# Engineering an antibody Fv against an ASCH domain-containing protein

The target is an ASCH domain-containing protein. The site considered here spans helices, strands and loops, and it mixes aromatic side chains with charged and polar ones.

Target sequence: MEHQMKLFSAGFYGIKEGKQIIEVRLNDDKRRAINLGDRIKFSLLPDLKEEFKTEVVGLLKYQSFRDLFSDISLSHWNASNWTIDQAVAQCYKYYPKEDEKKYGVLGIRIKTV

Starting antibody Fv: VH: EVQLVESGGGLVQPGGSLRLSCAASGFDLDKYASHWVRQAPGKGLEWVAYIFTLIDLIYYADSVKGRFTISADTSKNTAYLQMNSLRAEDTAVYYCAREFAEYDIRGVHFEYWGQGTLVTVSS VL: DIQMTQSPSSLSASVGDRVTITCRASQSINHFLAWYQQKPGKAPKLLIYSALDRASGVPSRFSGSRSGTDFTLTISSLQPEDFATYYCQQSYSGQSTTFGQGTKVEIK

The structures are modeled, so every effect on binding is a prediction rather than a measurement. The prefixes H: and L: mark the antibody's heavy and light chains, and residues without a prefix belong to the target. Numbering runs sequentially along each chain. Each variant is made from, and compared with, the best design so far.

## H:Glu99Leu, L:Leu52Phe and L:Ser91Ala

In the starting design, H:Glu99 forms a salt bridge with Lys93, L:Leu52 rests against Ser9 and Tyr13, and L:Ser91 grazes Trp82.

Replacing all three is computed to be strongly unfavorable. No reliable binding arrangement emerges, so the new contacts are unknown. Losing the charged partner of Lys93 may contribute, but no change is tested alone.

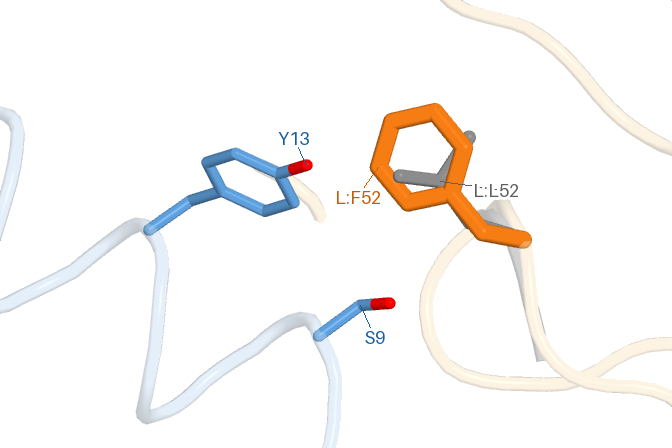
L:Leu52Phe near Ser9 and Tyr13, overlaid on the earlier pose, with the old side chain gray, the new one orange and target residues blue. Dashes in these pictures mark polar contacts in a single prediction; only those that persist from model to model count as bonds in the text.

## H:Arg106Tyr, L:Phe32Gln and L:Tyr92Asn

H:Arg106 hydrogen-bonds to Gln20 and the Trp77 backbone while lying against Trp77, Trp82 and Gln90. L:Phe32 contacts Asn78, and L:Tyr92 contacts Asn81.

The variant is computed to be neutral and is not kept. H:Tyr106 still reaches Gln20 and the tryptophans, and also meets Ala10. L:Gln32 brushes Trp82, to which the L:Asn92 backbone hydrogen-bonds. Tyrosine, being flat with a polar tip, may cover much of arginine's role.

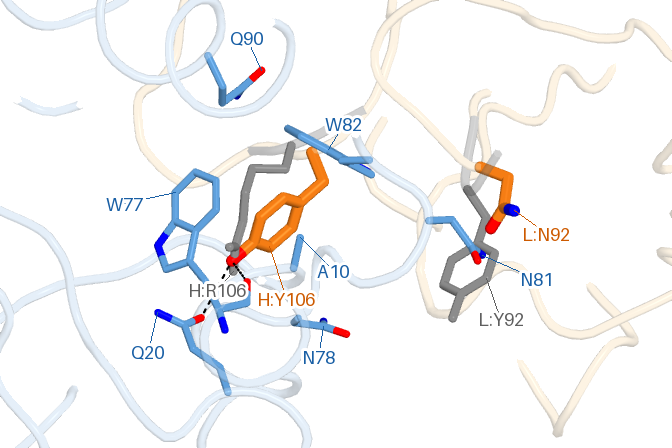
H:Arg106Tyr and L:Tyr92Asn with Gln20, Trp77, Asn81 and Trp82.

## H:Ile55Val and L:Tyr92Leu

H:Ile55, in CDR-H2, sits against the target's Ala89 and Tyr92, while L:Tyr92, in CDR-L3, touches Asn81.

This pair is computed to be unfavorable. Both smaller side chains keep the same partners, so the contacts do not explain the result.

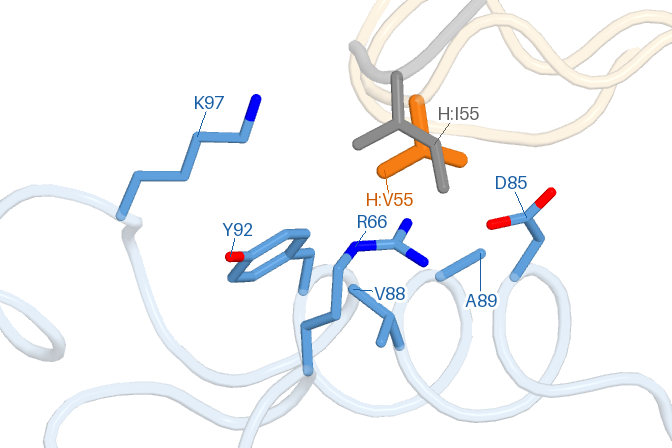
H:Ile55Val with the target's Val88, Ala89 and Tyr92.

## H:Ile55Arg and L:Asn30Asp

Charges replace H:Ile55, beside Ala89 and Tyr92, and L:Asn30, which hydrogen-bonds to Lys19 and Asn78.

The computed effect is unfavorable. H:Arg55 hydrogen-bonds to the backbone of Tyr92 and Lys93, and L:Asp30 pairs with Lys19 but lies near the like-charged Glu17. The antibody shifts, and neighboring CDR-H2 residues lose packing against Asp85, Ala89 and Tyr92. The new polar bonds may not repay that disruption.

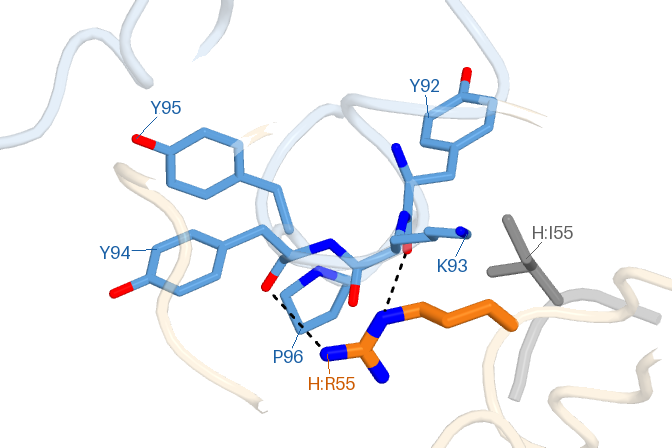
H:Ile55Arg near Tyr92, Lys93 and Pro96, with the earlier antibody overlaid on the new pose.

## H:Tyr50Leu and H:Tyr59Lys

H:Tyr50 makes marginal contact with Ala89. H:Tyr59 hydrogen-bonds to Thr83 and leans on Gln86.

Together the changes are computed to be strongly unfavorable, and the complex cannot be modeled with confidence. One or both rings may help shape CDR-H2, or the lysine may be poorly accommodated.

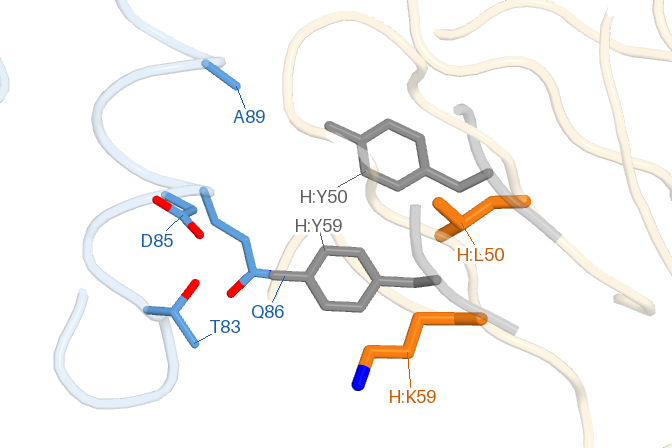
H:Tyr59Lys and H:Tyr50Leu with Thr83, Asp85, Gln86 and Ala89.

## H:Tyr50Lys and L:Ser50Lys

Lysines replace H:Tyr50, at the edge of Ala89, and L:Ser50, which lies against Ala10.

The outcome is computed to be strongly unfavorable, with no dependable pose. Long, charged side chains plausibly fit poorly beside these small nonpolar residues.

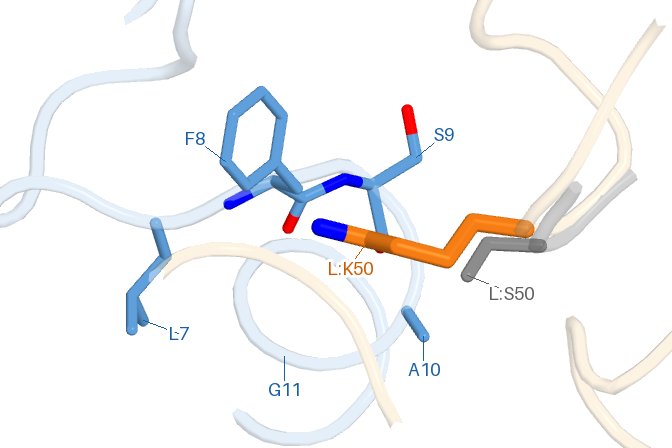
L:Ser50Lys near Phe8, Ser9 and Ala10, overlaid on the earlier pose.

## H:Leu57Val and L:Asp53Tyr

H:Leu57 contacts Asp85 and Gln86. L:Asp53 sits against Phe8 and Ser9, hydrogen-bonding to the serine's side chain and backbone.

This variant is computed to be strongly unfavorable, and its placement is uncertain. A bulky tyrosine probably cannot reproduce the carboxylate's bonds to Ser9, although the shorter valine may also matter.

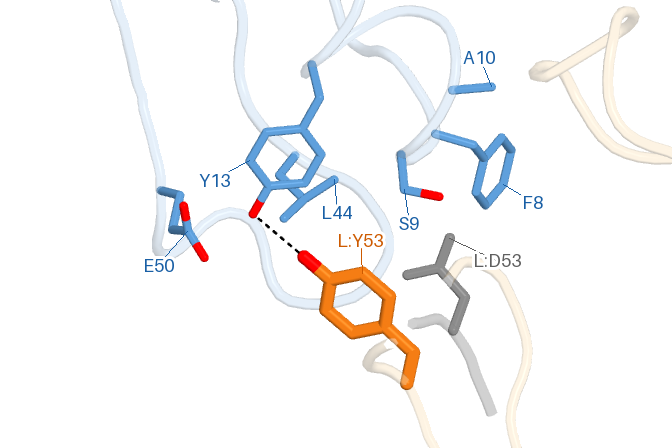
L:Asp53Tyr with Phe8, Ser9, Ala10 and Tyr13.

## H:Leu57Gly and H:Gly107Met

One change removes the H:Leu57 side chain from Asp85 and Gln86. The other adds a side chain at H:Gly107, which skims Trp82 and Gln90.

The combination is computed to be strongly unfavorable and yields no trustworthy complex. Lost packing in CDR-H2 and crowding in CDR-H3 are both possible causes.

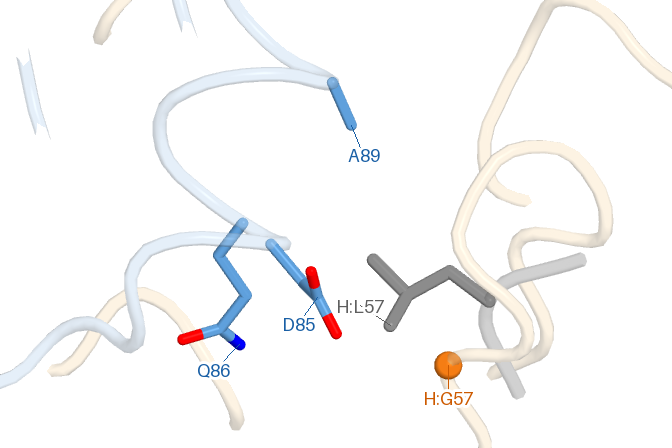
H:Leu57Gly with Asp85, Gln86 and Ala89.

## H:Tyr59Ile and H:Glu99Asp

H:Tyr59 engages Thr83 and Gln86, and H:Glu99 pairs with Lys93.

The computed effect is neutral, so the starting design remains the best design so far. H:Ile59 loses the Thr83 bond but still touches Gln86, H:Asp99 keeps the salt bridge, and the H:Gly107 backbone gains bonds to Gln90 and Lys93. This suggests that either acid can serve Lys93 and that the Thr83 bond is replaceable.

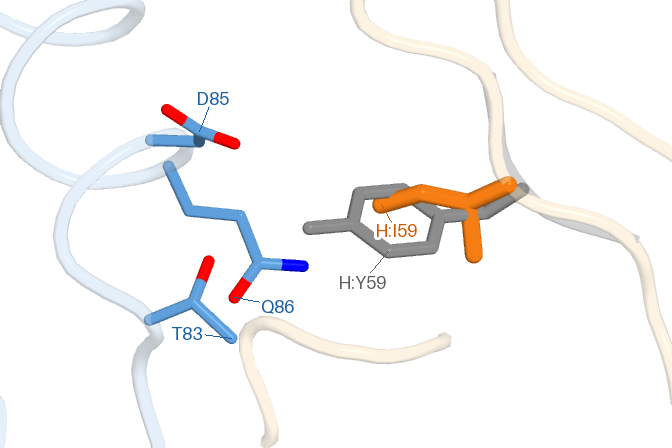
H:Tyr59Ile with Thr83, Asp85 and Gln86.

## H:Arg106Lys and L:His31Tyr

H:Arg106 reaches Gln20, Trp77, Trp82 and Gln90, while L:His31, in CDR-L1, rests on Ala10 and Tyr13.

These changes are computed to be favorable, and both are carried forward. H:Lys106 preserves the hydrogen bonds and tryptophan contacts. L:Tyr31 keeps its packing and adds a hydrogen bond to Glu17, although L:Arg66 loses its salt bridge there and L:Ser50 leaves Ala10. Tyrosine's longer reach may help, but its contribution cannot be separated from the lysine's.

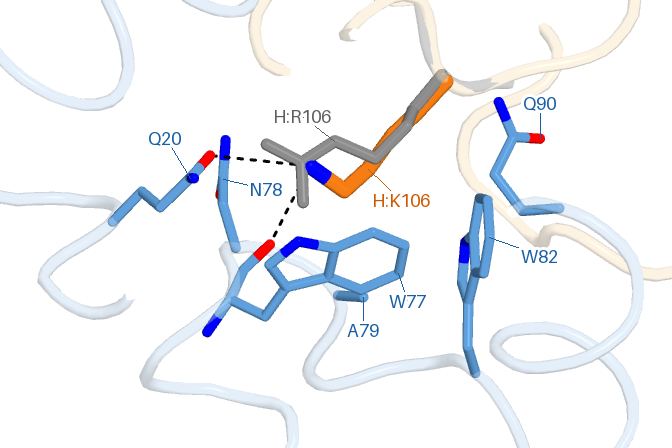
H:Arg106Lys with Gln20, Trp77, Trp82 and Gln90.

## H:Tyr103Phe, L:Phe32Arg and L:Gly94Arg

H:Tyr103 hydrogen-bonds to Glu23, Arg25 and the Val24 backbone, and its ring meets Tyr94 and Tyr95. L:Phe32 now only grazes Asn78, and the L:Gly94 backbone bonds to Gln86.

The set is computed to be strongly unfavorable. H:Phe103 keeps the aromatic contacts but loses the hydrogen bonds. L:Arg32 bonds to the Asn78 backbone, while L:Arg94 lies on Trp82, close to the positive Lys93. H:Asp104 and H:Ile105 also lose their hold on Phe8. Repulsion and a loosened CDR-H3 may combine here, so the missing hydroxyl cannot take the blame alone.

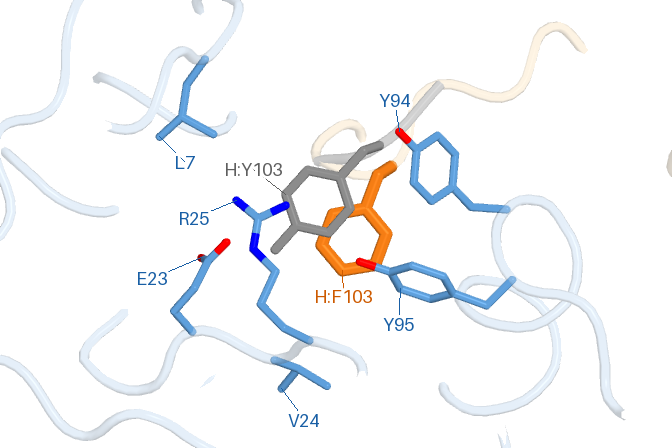
H:Tyr103Phe with Glu23, Val24, Arg25, Tyr94 and Tyr95.

## H:Ala101Val and L:Ser93Gln

Both original residues make only glancing contact, H:Ala101 with Lys93 and L:Ser93 with Asn81 and Trp82.

Computed to be favorable, this variant becomes the best design so far. H:Val101 packs against Lys93 and Tyr94, and L:Gln93 takes over the backbone hydrogen bond to Gln86 from L:Gly94. Valine plausibly fills space that alanine leaves open, though either change could be responsible.

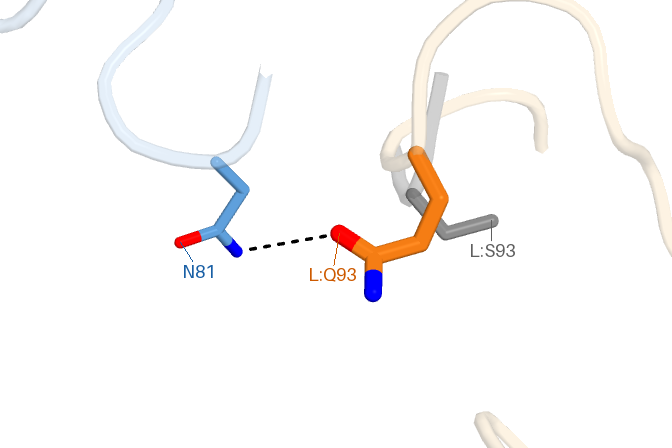
L:Ser93Gln with Asn81.

## L:Asn30Asp and L:Gln95Ala

At this stage L:Asn30 hydrogen-bonds to Asn78, and L:Gln95 lies against Gln86.

The pair is computed to be neutral and is set aside. L:Asp30 keeps the Asn78 bond and adds a salt bridge to Lys19, whereas L:Ala95 scarcely reaches Gln86. The gain and loss may cancel, or both may be small.

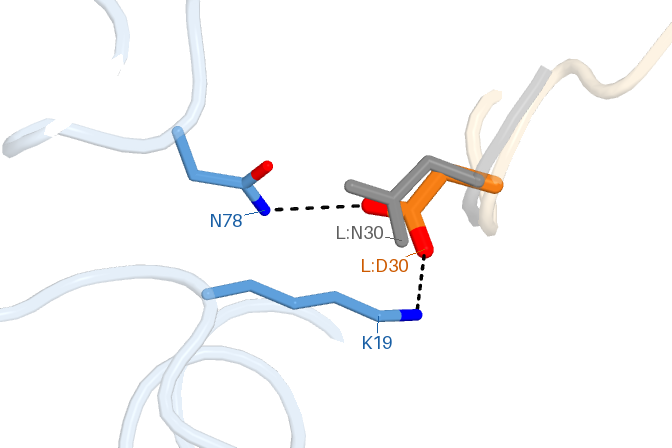
L:Asn30Asp with Lys19 and Asn78.

## H:Ala33Pro, H:Tyr103Lys and L:Ser96Phe

Neither H:Ala33 nor L:Ser96 touches the target consistently. H:Tyr103 bonds to Glu23, Val24 and Arg25 and packs against Tyr94 and Tyr95.

The combination is computed to be favorable, and all three changes are kept. H:Pro33 meets Lys93, and L:Phe96 brushes Gln86. H:Lys103 retains contact with Tyr94 but gives up the hydrogen bonds and sits near the positive Arg25 and Arg31. Elsewhere, H:Asp104 gains a salt bridge to Arg25 and H:Ile55 reaches Val88, while the L:Tyr31 bond to Glu17 and some packing on Gln86 disappear. The added packing and salt bridge may outweigh these costs, and the lysine itself need not be beneficial.

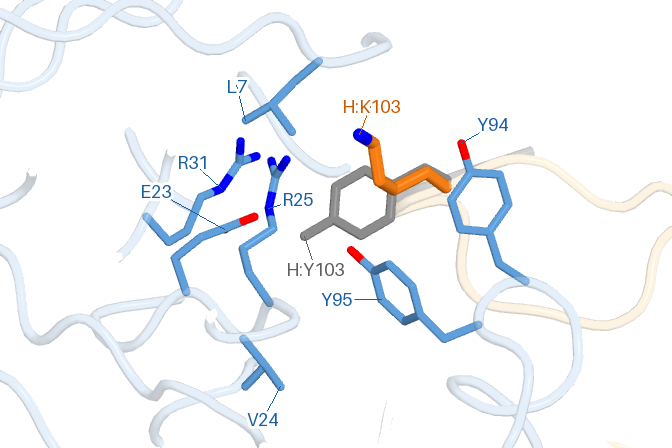
H:Tyr103Lys with Glu23, Arg25, Arg31 and Tyr94.

## H:Lys31Asn, H:Ile105Val and L:Tyr92Ala

H:Lys31 lightly touches the target's Tyr92. H:Ile105 contacts Phe8 and bonds through its backbone to Gln90. L:Tyr92 rests on Asn81, with backbone bonds to Asn81 and Trp82.

The computed result is neutral, and the changes are not adopted. H:Asn31 and H:Val105 preserve the earlier contacts, and L:Ala92 keeps the bond to Trp82. Smaller side chains may suffice because these hydrogen bonds come from the backbone.

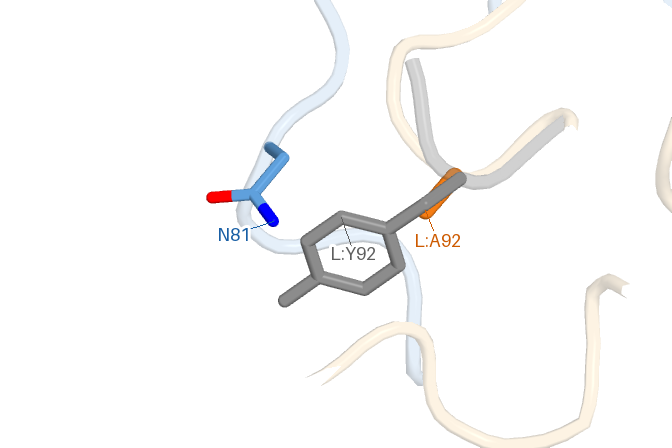
L:Tyr92Ala with Asn81.

## The resulting design

The best design overall carries H:Ala33Pro, H:Ala101Val, H:Tyr103Lys, H:Arg106Lys, L:His31Tyr, L:Ser93Gln and L:Ser96Phe. Relative to the start, it is computed to be strongly favorable, and its interface is modeled with confidence.

Final sequence: VH: EVQLVESGGGLVQPGGSLRLSCAASGFDLDKYPSHWVRQAPGKGLEWVAYIFTLIDLIYYADSVKGRFTISADTSKNTAYLQMNSLRAEDTAVYYCAREFVEKDIKGVHFEYWGQGTLVTVSS VL: DIQMTQSPSSLSASVGDRVTITCRASQSINYFLAWYQQKPGKAPKLLIYSALDRASGVPSRFSGSRSGTDFTLTISSLQPEDFATYYCQQSYQGQFTTFGQGTKVEIK

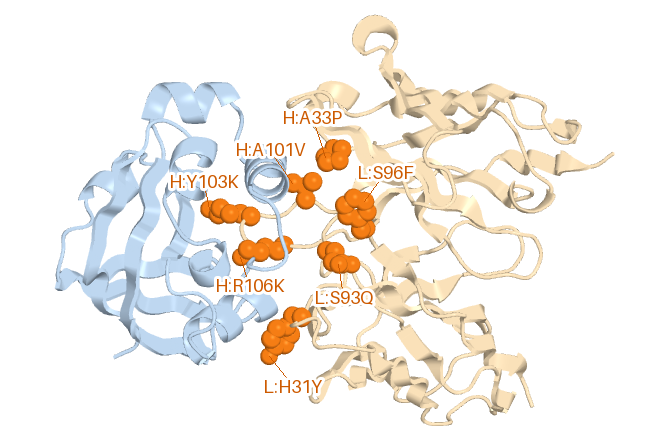
The whole final complex, with the target pale blue, the antibody pale orange and side chains that differ from the start as orange spheres.

## What this target wants from a binder

The predictions favor nonpolar cover for the helix around Ala89 and Tyr92, supplied by H:Phe52, H:Leu54, H:Ile55 and H:Leu57. At Lys93 they favor an acid at H:99 to meet the charge, with compact nonpolar residues at H:33 and H:101 packed alongside.

In CDR-H3, the favored design pairs H:Asp104 with Arg25, sets a branched hydrophobic residue at H:105 against Phe8, and uses a long, polar-tipped side chain at H:106 to reach Gln20 past Trp77 and Trp82. The light chain contributes an aromatic ring at L:31 against Ala10 and Tyr13, an aspartate at L:53 for Ser9, and CDR-L3 backbone bonds to Trp82 and Gln86.

The predictions disfavor variants that remove the H:99 acid, shrink or charge H:55, shorten H:57, replace H:Tyr50, enlarge the CDR-L2 contact residues or bring arginine near Lys93. Because every change is made alongside others, these preferences are firmer for the combinations than for any single residue.